Substitutions in a minibinder against RNA 2',3'-cyclic phosphodiesterase

The target is RNA 2',3'-cyclic phosphodiesterase from a Cloacimonadota bacterium, possibly a single domain of it.

Target sequence: MTQRCFIALELPQPLMQPLMRALLGFSGIKGVNWTAGHNLHLTLLFLGDVSVERIPEVAEIVEELSNTWQPISMAARGIELFPSSHPRLIWINLEAQSQEIFAMHKELIKRIRPIVPDIDTKALKLHITLGRIKRPLPVQIERRLMETPVDTQVYEYDTINLYRSQLRPQGPHYSIIKQSILQ

Starting binder sequence: MKELDKLLDELAQIDNEELKNTIKDFLGEEAGDLFQAIVNARKDKGMSAEEVLKKYGKDKEKLKAIFQFLSDYFEEDRFFMNKVFKALEEFLNQ

This is the structural model for those sequences.
């Protein structure tokens, strides 16, 4: 038996209110399924299907590594739509203040691949999905989303989770398997 | 093929009306209908992934478009969905 898993940093609480405020003017738009605030996250590593027997080992690796890492400073830089033609996702890009998050990503791969061999080894992209587009948006709305100012202050990301993803009628549902706080 | 079988089981266990309508809005009426037919084949008749692809494989480009859409739409499942898409492509291209 397997569960679909991923490892991610939680959105810092101080960024939550500014981000929700920036999107307030779009809350009435039909055709967007906005990510709930408590589900906002930056994915570090997609694991795919993980054998239930291996999940405790993955969780222990994440906890062990979390004790060696400090919180990660990042700033939001803008809203983008993906793909650029016929967009289906709305996300916010992040800029890391150091290279430490990329080293964290590589260490996760190094430690987890021996027990979950078929994980995603692609380069880390720093973004947080804000919403899913369920039907094509007017071009004017797309432009306004991308032009929306976002809080660009530096925030610290201090919480790393192992998540389970389940397909539900409304989209994916995430549940935390293991939560760890960076030192 | 195991990944496609797993996805079909998951889809067969949920209400797909909203996802079907999203597929129709992006890819057209026929793509939404094909998506629903595939889910129903699993849900109502227990067809394996291989049986589904044999029955509906004539619509290769529409099938590829649907599963590429699902891969883009389900970001956190994108890695899994890409494995499904690759298995589908290999079957359809033989």
């Amino acid at each position: 038996m397997t569960q679909r898993c991923f490892i991610a940093l939680e959105l810092p609480q101080p960024l939550m209110q500014p981000l929700m405020r920036a999107l307030l003017g779009f809350s009435g738009i039909k055709g967007v399924n906005w990510t709930a605030g408590h589900n906002l996250h930056l994915t570090l590593l997609f694991l795919g299907d993980v054998s239930v027997e291996r999940i405790p080992e993955v969780a222990e690796i994440v906890e062990e590594l979390s004790n060696t890492w400090q919180p990660i400073s990042m700033a939001a830089r803008g809203i983008e739509l993906f793909p650029s033609s016929h967009p289906r996702l709305i996300w916010i890009n992040l800029e890391a203040q150091s290279q430490e998050i990329f080293a964290m990503h590589k260490e996760l791969i190094k430690r987890i691949r021996p027990i979950v061999p078929d994980i995603d080894t692609k380069a880390l992209k720093l973004h947080i999905t804000l919403g899913r587009i369920k039907r094509p948006l007017p071009v004017q709305i797309e432009r306004r989303l991308m032009e929306t100012p976002v809080d660009t202050q530096v925030y610290e990301y201090d919480t790393i989770n192992l998540y389970r993803s389940q397909l539900r009628p409304q989209g994916p549902h995430y549940s935390i398997i293991k939560q760890s706080i960076l030192q | 093929m195991k990944e496609l079988d797993k996805l079909l089981d998951e889809l067969a266990q949920i209400d797909n009306e909203e996802l079907k309508n999203t597929i129709k809005d992006f890819l057209g009426e026929e793509a939404g209908d094909l998506f629903q037919a595939i889910v129903n084949a699993r849900k109502d008749k227990g067809m394996s992934a291989e049986e589904v692809l044999k029955k509906y494989g004539k619509d290769k480009e529409k099938l590829k478009a649907i599963f590429q859409f699902l891969s883009d739409y389900f970001e956190e499942d994108r890695f899994f969905m890409n494995k499904v898409f690759k298995a589908l492509e290999e079957f359809l291209n033989q």

Nothing here is measured in a lab; structures and outcomes alike are computed predictions.

After D25N+D77T in the binder, predicted affinity is higher than at the start, and this design becomes the current lead. On helix 2, N25 keeps the aspartate's contact with target R135 and adds a hydrogen bond to the backbone of target K134, which an amide can donate and a carboxylate cannot. On helix 6, T77 gives up a salt bridge to target R4 and a hydrogen bond to target S165, but binder E76 takes over the S165 bond.

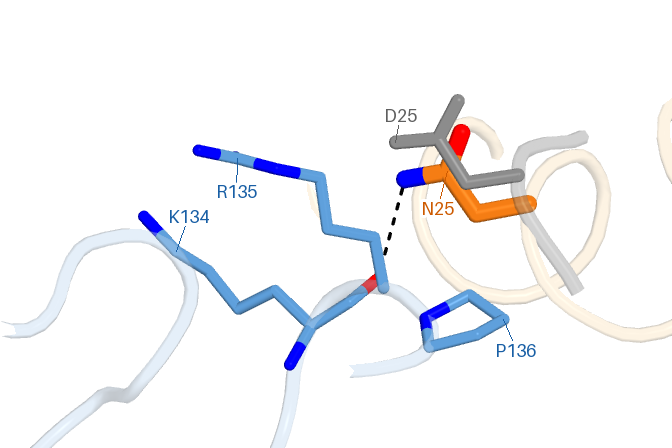
D25N beside target K134, R135 and P136, with the old side chain gray, the new one orange and target residues blue. Here and below, any dashes link polar atoms that lie close in one sampled model; the text counts only contacts that most of the models share.

Per the model, D15I+E75I probably lowers affinity sharply. E75, on helix 6, hydrogen bonds to target H127 and T129. Isoleucine cannot, and only grazes target F46, W91 and R132. The loop substitution D15I also loses contact with target P169, so either may contribute.

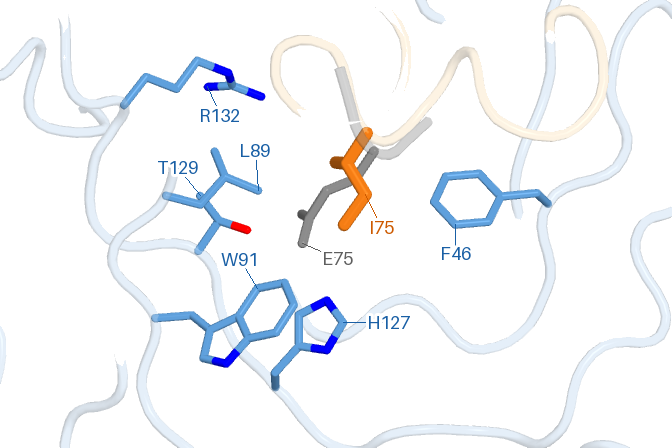
E75I with target F46, L89, W91, H127, T129 and R132.

For F26E+F79Y, the computed result is a large loss of binding against the current lead. F26, on helix 2, normally lies against target P87, R88 and I133 through P136, while F79, on helix 6, meets target G48 and D118 through D120. Both replacements are more polar, but the complex is too uncertain to show where they go.

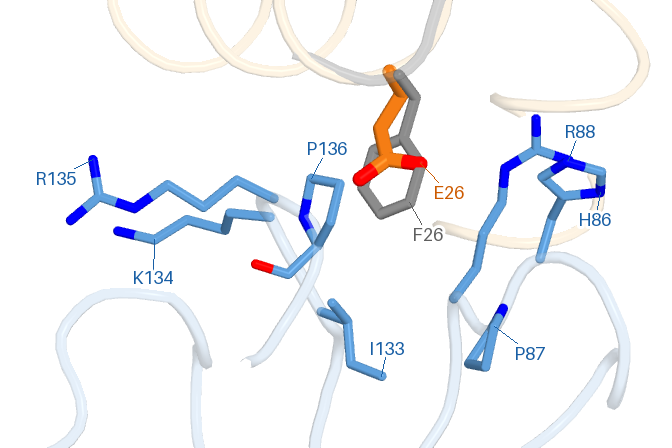
F26E near target H86 to R88 and I133 to P136.

With E10Q+E75D, predicted affinity is much lower. Q10, on helix 1, lacks the charge for the salt bridge to target R4. D75 keeps its charge but may be too short to reach target H127 and T129. The model cannot place this binder reliably, so these explanations rest on chemistry alone.

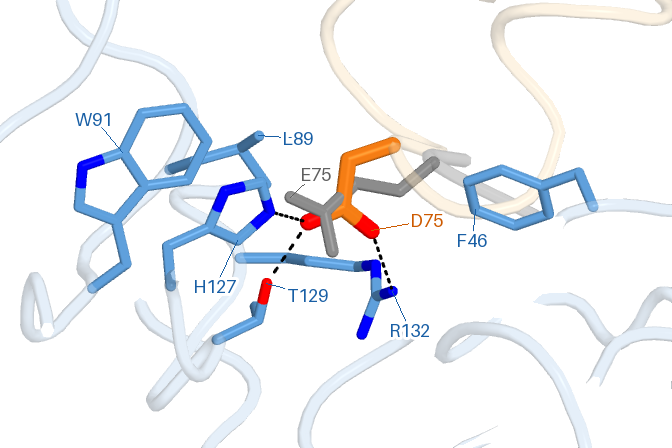
E75D with target F46, L89, W91, H127, T129 and R132.

The model suggests that E10Q+F69W weakens binding. The salt bridge from position 10 to target R4 becomes a hydrogen bond, plausibly a weaker link. On helix 5, W69 rests against target R88 as phenylalanine did, with no new partner for its larger ring.

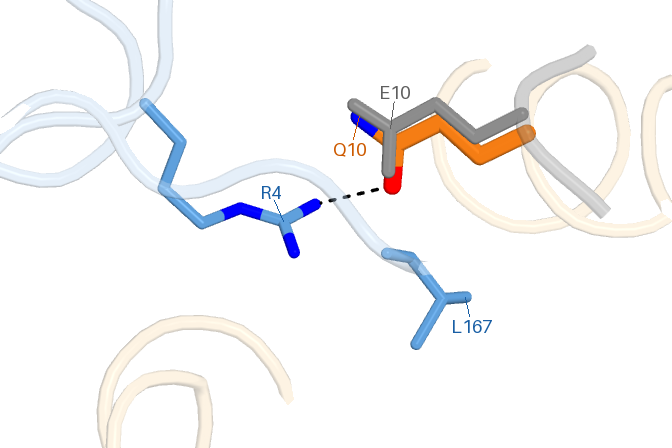
E10Q beside target R4 and L167.

Modelled binding for D72L+F79N falls far below the current lead. On helix 5, L72 trades the salt bridge with target R88 for nonpolar contact that extends to target P83. N79 hydrogen bonds to the backbone of target D118 but leaves G48 and I119, suggesting that a small polar group poorly replaces hydrophobic bulk here.

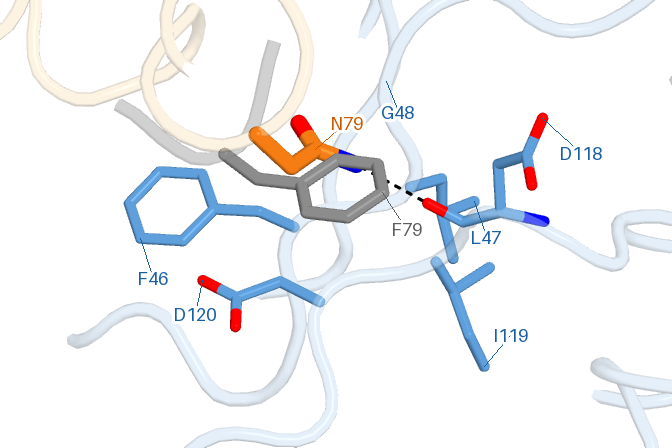
F79N with target F46 to G48 and D118 to D120.

After E18Y+Y73T, expected affinity is lower. On helix 2, E18 has a hydrogen bond to target N33 and a salt bridge to target K134, whereas tyrosine merely leans on K134 and Q170. At the end of helix 5, T73 retains its backbone hydrogen bond to target R132 but loses the ring's contact with it.

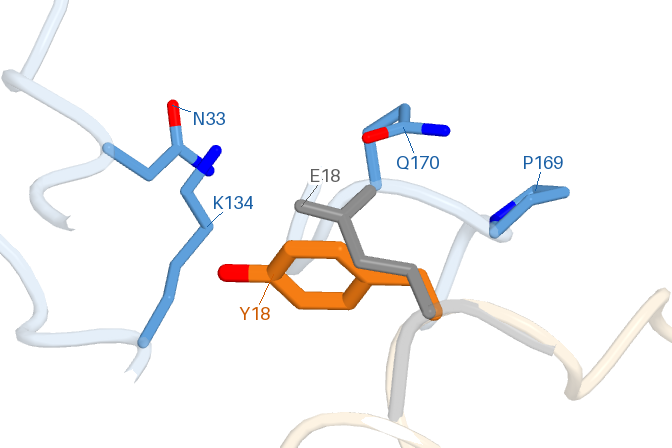
E18Y among target N33, K134, P169 and Q170.

Per the model, D15Y+D72L probably reduces affinity. Y15 loses the contact with target P169. L72 touches target F82, P83, R88 and L89, but again lacks the salt bridge to R88. Added nonpolar contact here apparently does not cover the pair's losses.

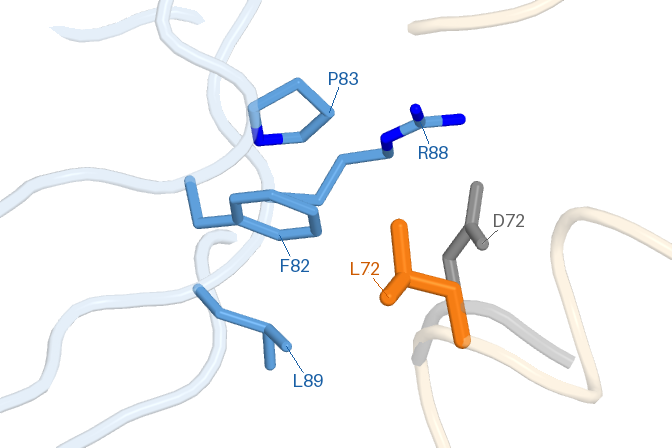
D72L beside target F82, P83, R88 and L89.

For E17Q+N25D+F74Q+T77D, the prediction is weaker binding than the current lead. The restored aspartates forfeit the hydrogen bond to the target K134 backbone and recover position 77's links to target R4 and S165. In the loop before helix 6, Q74 only brushes target L167, where phenylalanine lay against both L167 and P172. Position 17 has no lasting contact in either form.

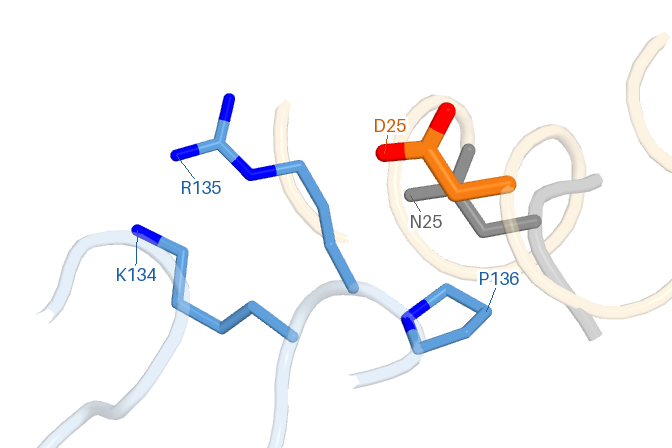
N25D beside target K134, R135 and P136.

With Y73Q+F79L, predicted affinity rises, and both substitutions enter the current lead. Q73 keeps the backbone bond to target R132 and adds hydrogen bonds to the backbones of target R88 and I133, which the shorter threonine did not make. L79 stays against target G48, I119 and D120, exchanging D118 for F46. Binder E10 also gains a hydrogen bond to the target L167 backbone. A long amide and a compact hydrophobe seem to suit these sites, though their effects cannot be separated.

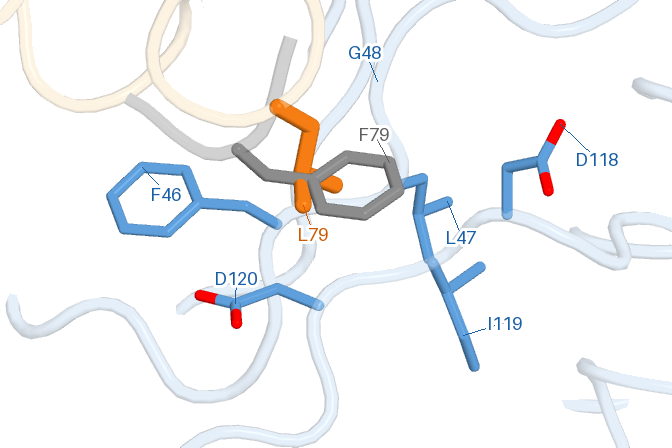
F79L with target F46 to G48 and D118 to D120.

The model indicates that L7M+S48T leaves affinity about the same, and neither is kept. M7, on helix 1, just skims target R4 and L167, where leucine had no persistent contact. Loop position 48 stays off the target with either side chain.

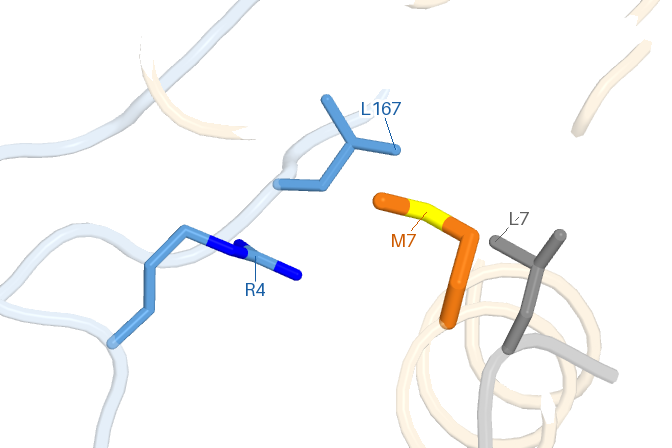
L7M near target R4 and L167.

Computed binding for F26Y+R78V shows a large loss relative to the current lead. Y26 preserves the ring's contacts and adds a hydrogen bond to the target P87 backbone, so its local contacts do not explain the drop. On helix 6, V78 still touches target F46 but loses arginine's salt bridge to target D120, along with a likely repulsion from target K122. Binder E10 also loses its hold on target L167.

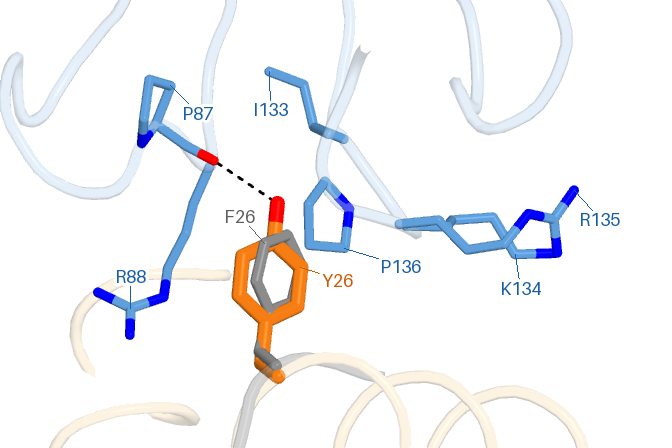
F26Y with target P87, R88 and I133 to P136.

After E18S+E75M, predicted affinity is far lower. S18 hydrogen bonds to target K134 but loses the salt bridge and the bond to target N33. M75 still fits against target F46, L89 and W91, yet makes no hydrogen bonds to H127 or T129. As with isoleucine, a nonpolar side chain seems to leave this site's polar partners unsatisfied.

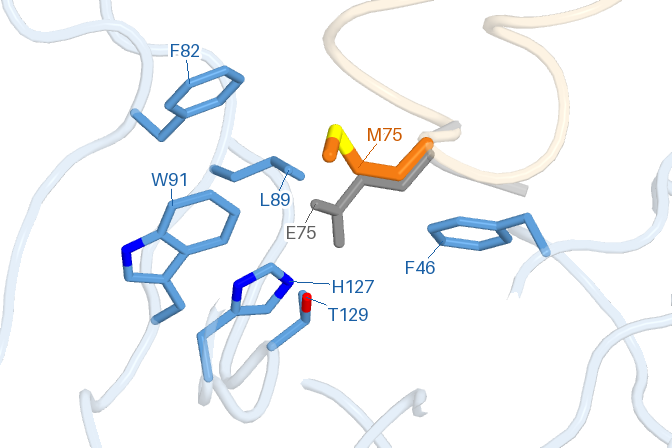
E75M among target F46, F82, L89, W91, H127 and T129.

Per the model, F26L+E76V probably weakens binding greatly. The smaller L26 retains target I133 through R135 but no longer reaches R88 or P136. On helix 6, V76 loses glutamate's hydrogen bond to target S165 and its contacts with F46 and P172, and hardly reaches R4.

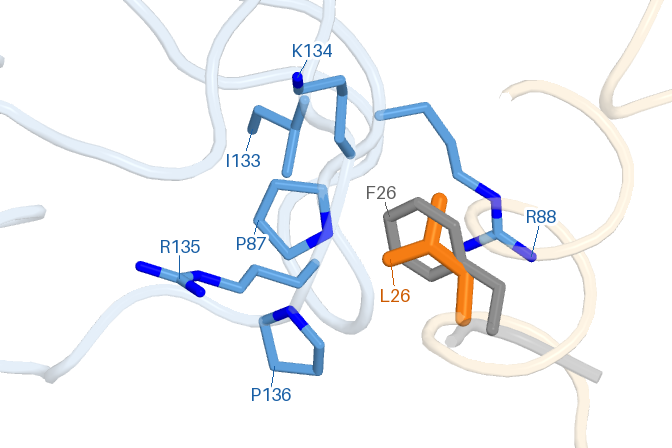
F26L with target P87, R88 and I133 to P136.

For I14D+K45E+F80A+K83H, the predicted result is a gain in binding, and all four join the current lead. Loop residue D14 keeps target P169 but releases L167 and R168, while binder T77 gains contact with L167. Position 45, on helix 3, remains away from the target. On helix 6, A80 nearly loses contact with target D49, and H83 replaces a salt bridge to target D118 with a hydrogen bond. These mostly reduced contacts do not explain the improvement.

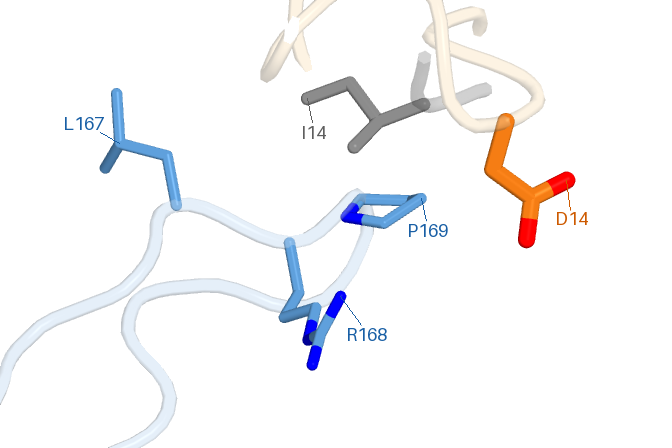
I14D beside target L167, R168 and P169.

The best design overall carries I14D+D25N+K45E+Y73Q+D77T+F79L+F80A+K83H. It is predicted to bind far better than the start, with a confidently modelled interface.

Final binder sequence: MKELDKLLDELAQDDNEELKNTIKNFLGEEAGDLFQAIVNARKDEGMSAEEVLKKYGKDKEKLKAIFQFLSDQFEETRLAMNHVFKALEEFLNQ

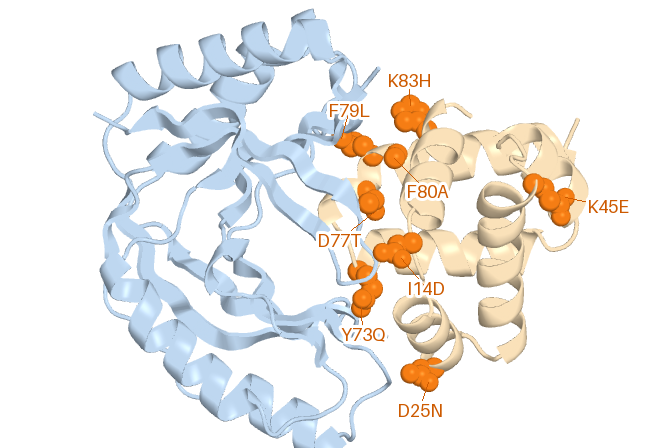
The whole final complex, with the target pale blue, the binder pale orange and side chains that differ from the start as orange spheres.

Since no substitution is tested alone, the preferences that follow are inferences. The predictions favor glutamate at binder position 75, long enough to hydrogen bond to target H127 and T129 while lying against F46, L89 and W91. They also favor phenylalanine at 26, spanning target R88 and I133 through P136. Every design that replaces either residue fares much worse, even when the change is conservative.

Around these, the predictions favor amides at binder positions 25 and 73 to bond with the target backbone, and hydrophobic side chains at 74 and 79: phenylalanine against target L167 and P172, and leucine between target F46 and I119. Charged or polar partners appear worth keeping, with binder E10 facing target R4, E18 facing N33 and K134, D72 beside R88, E76 at S165 and R78 at D120. Binder positions 14, 77, 80 and 83 seem more tolerant. The main things to avoid, on these predictions, are exchanging those charged residues for nonpolar ones and making the hydrophobic contacts at 26, 74 and 79 more polar.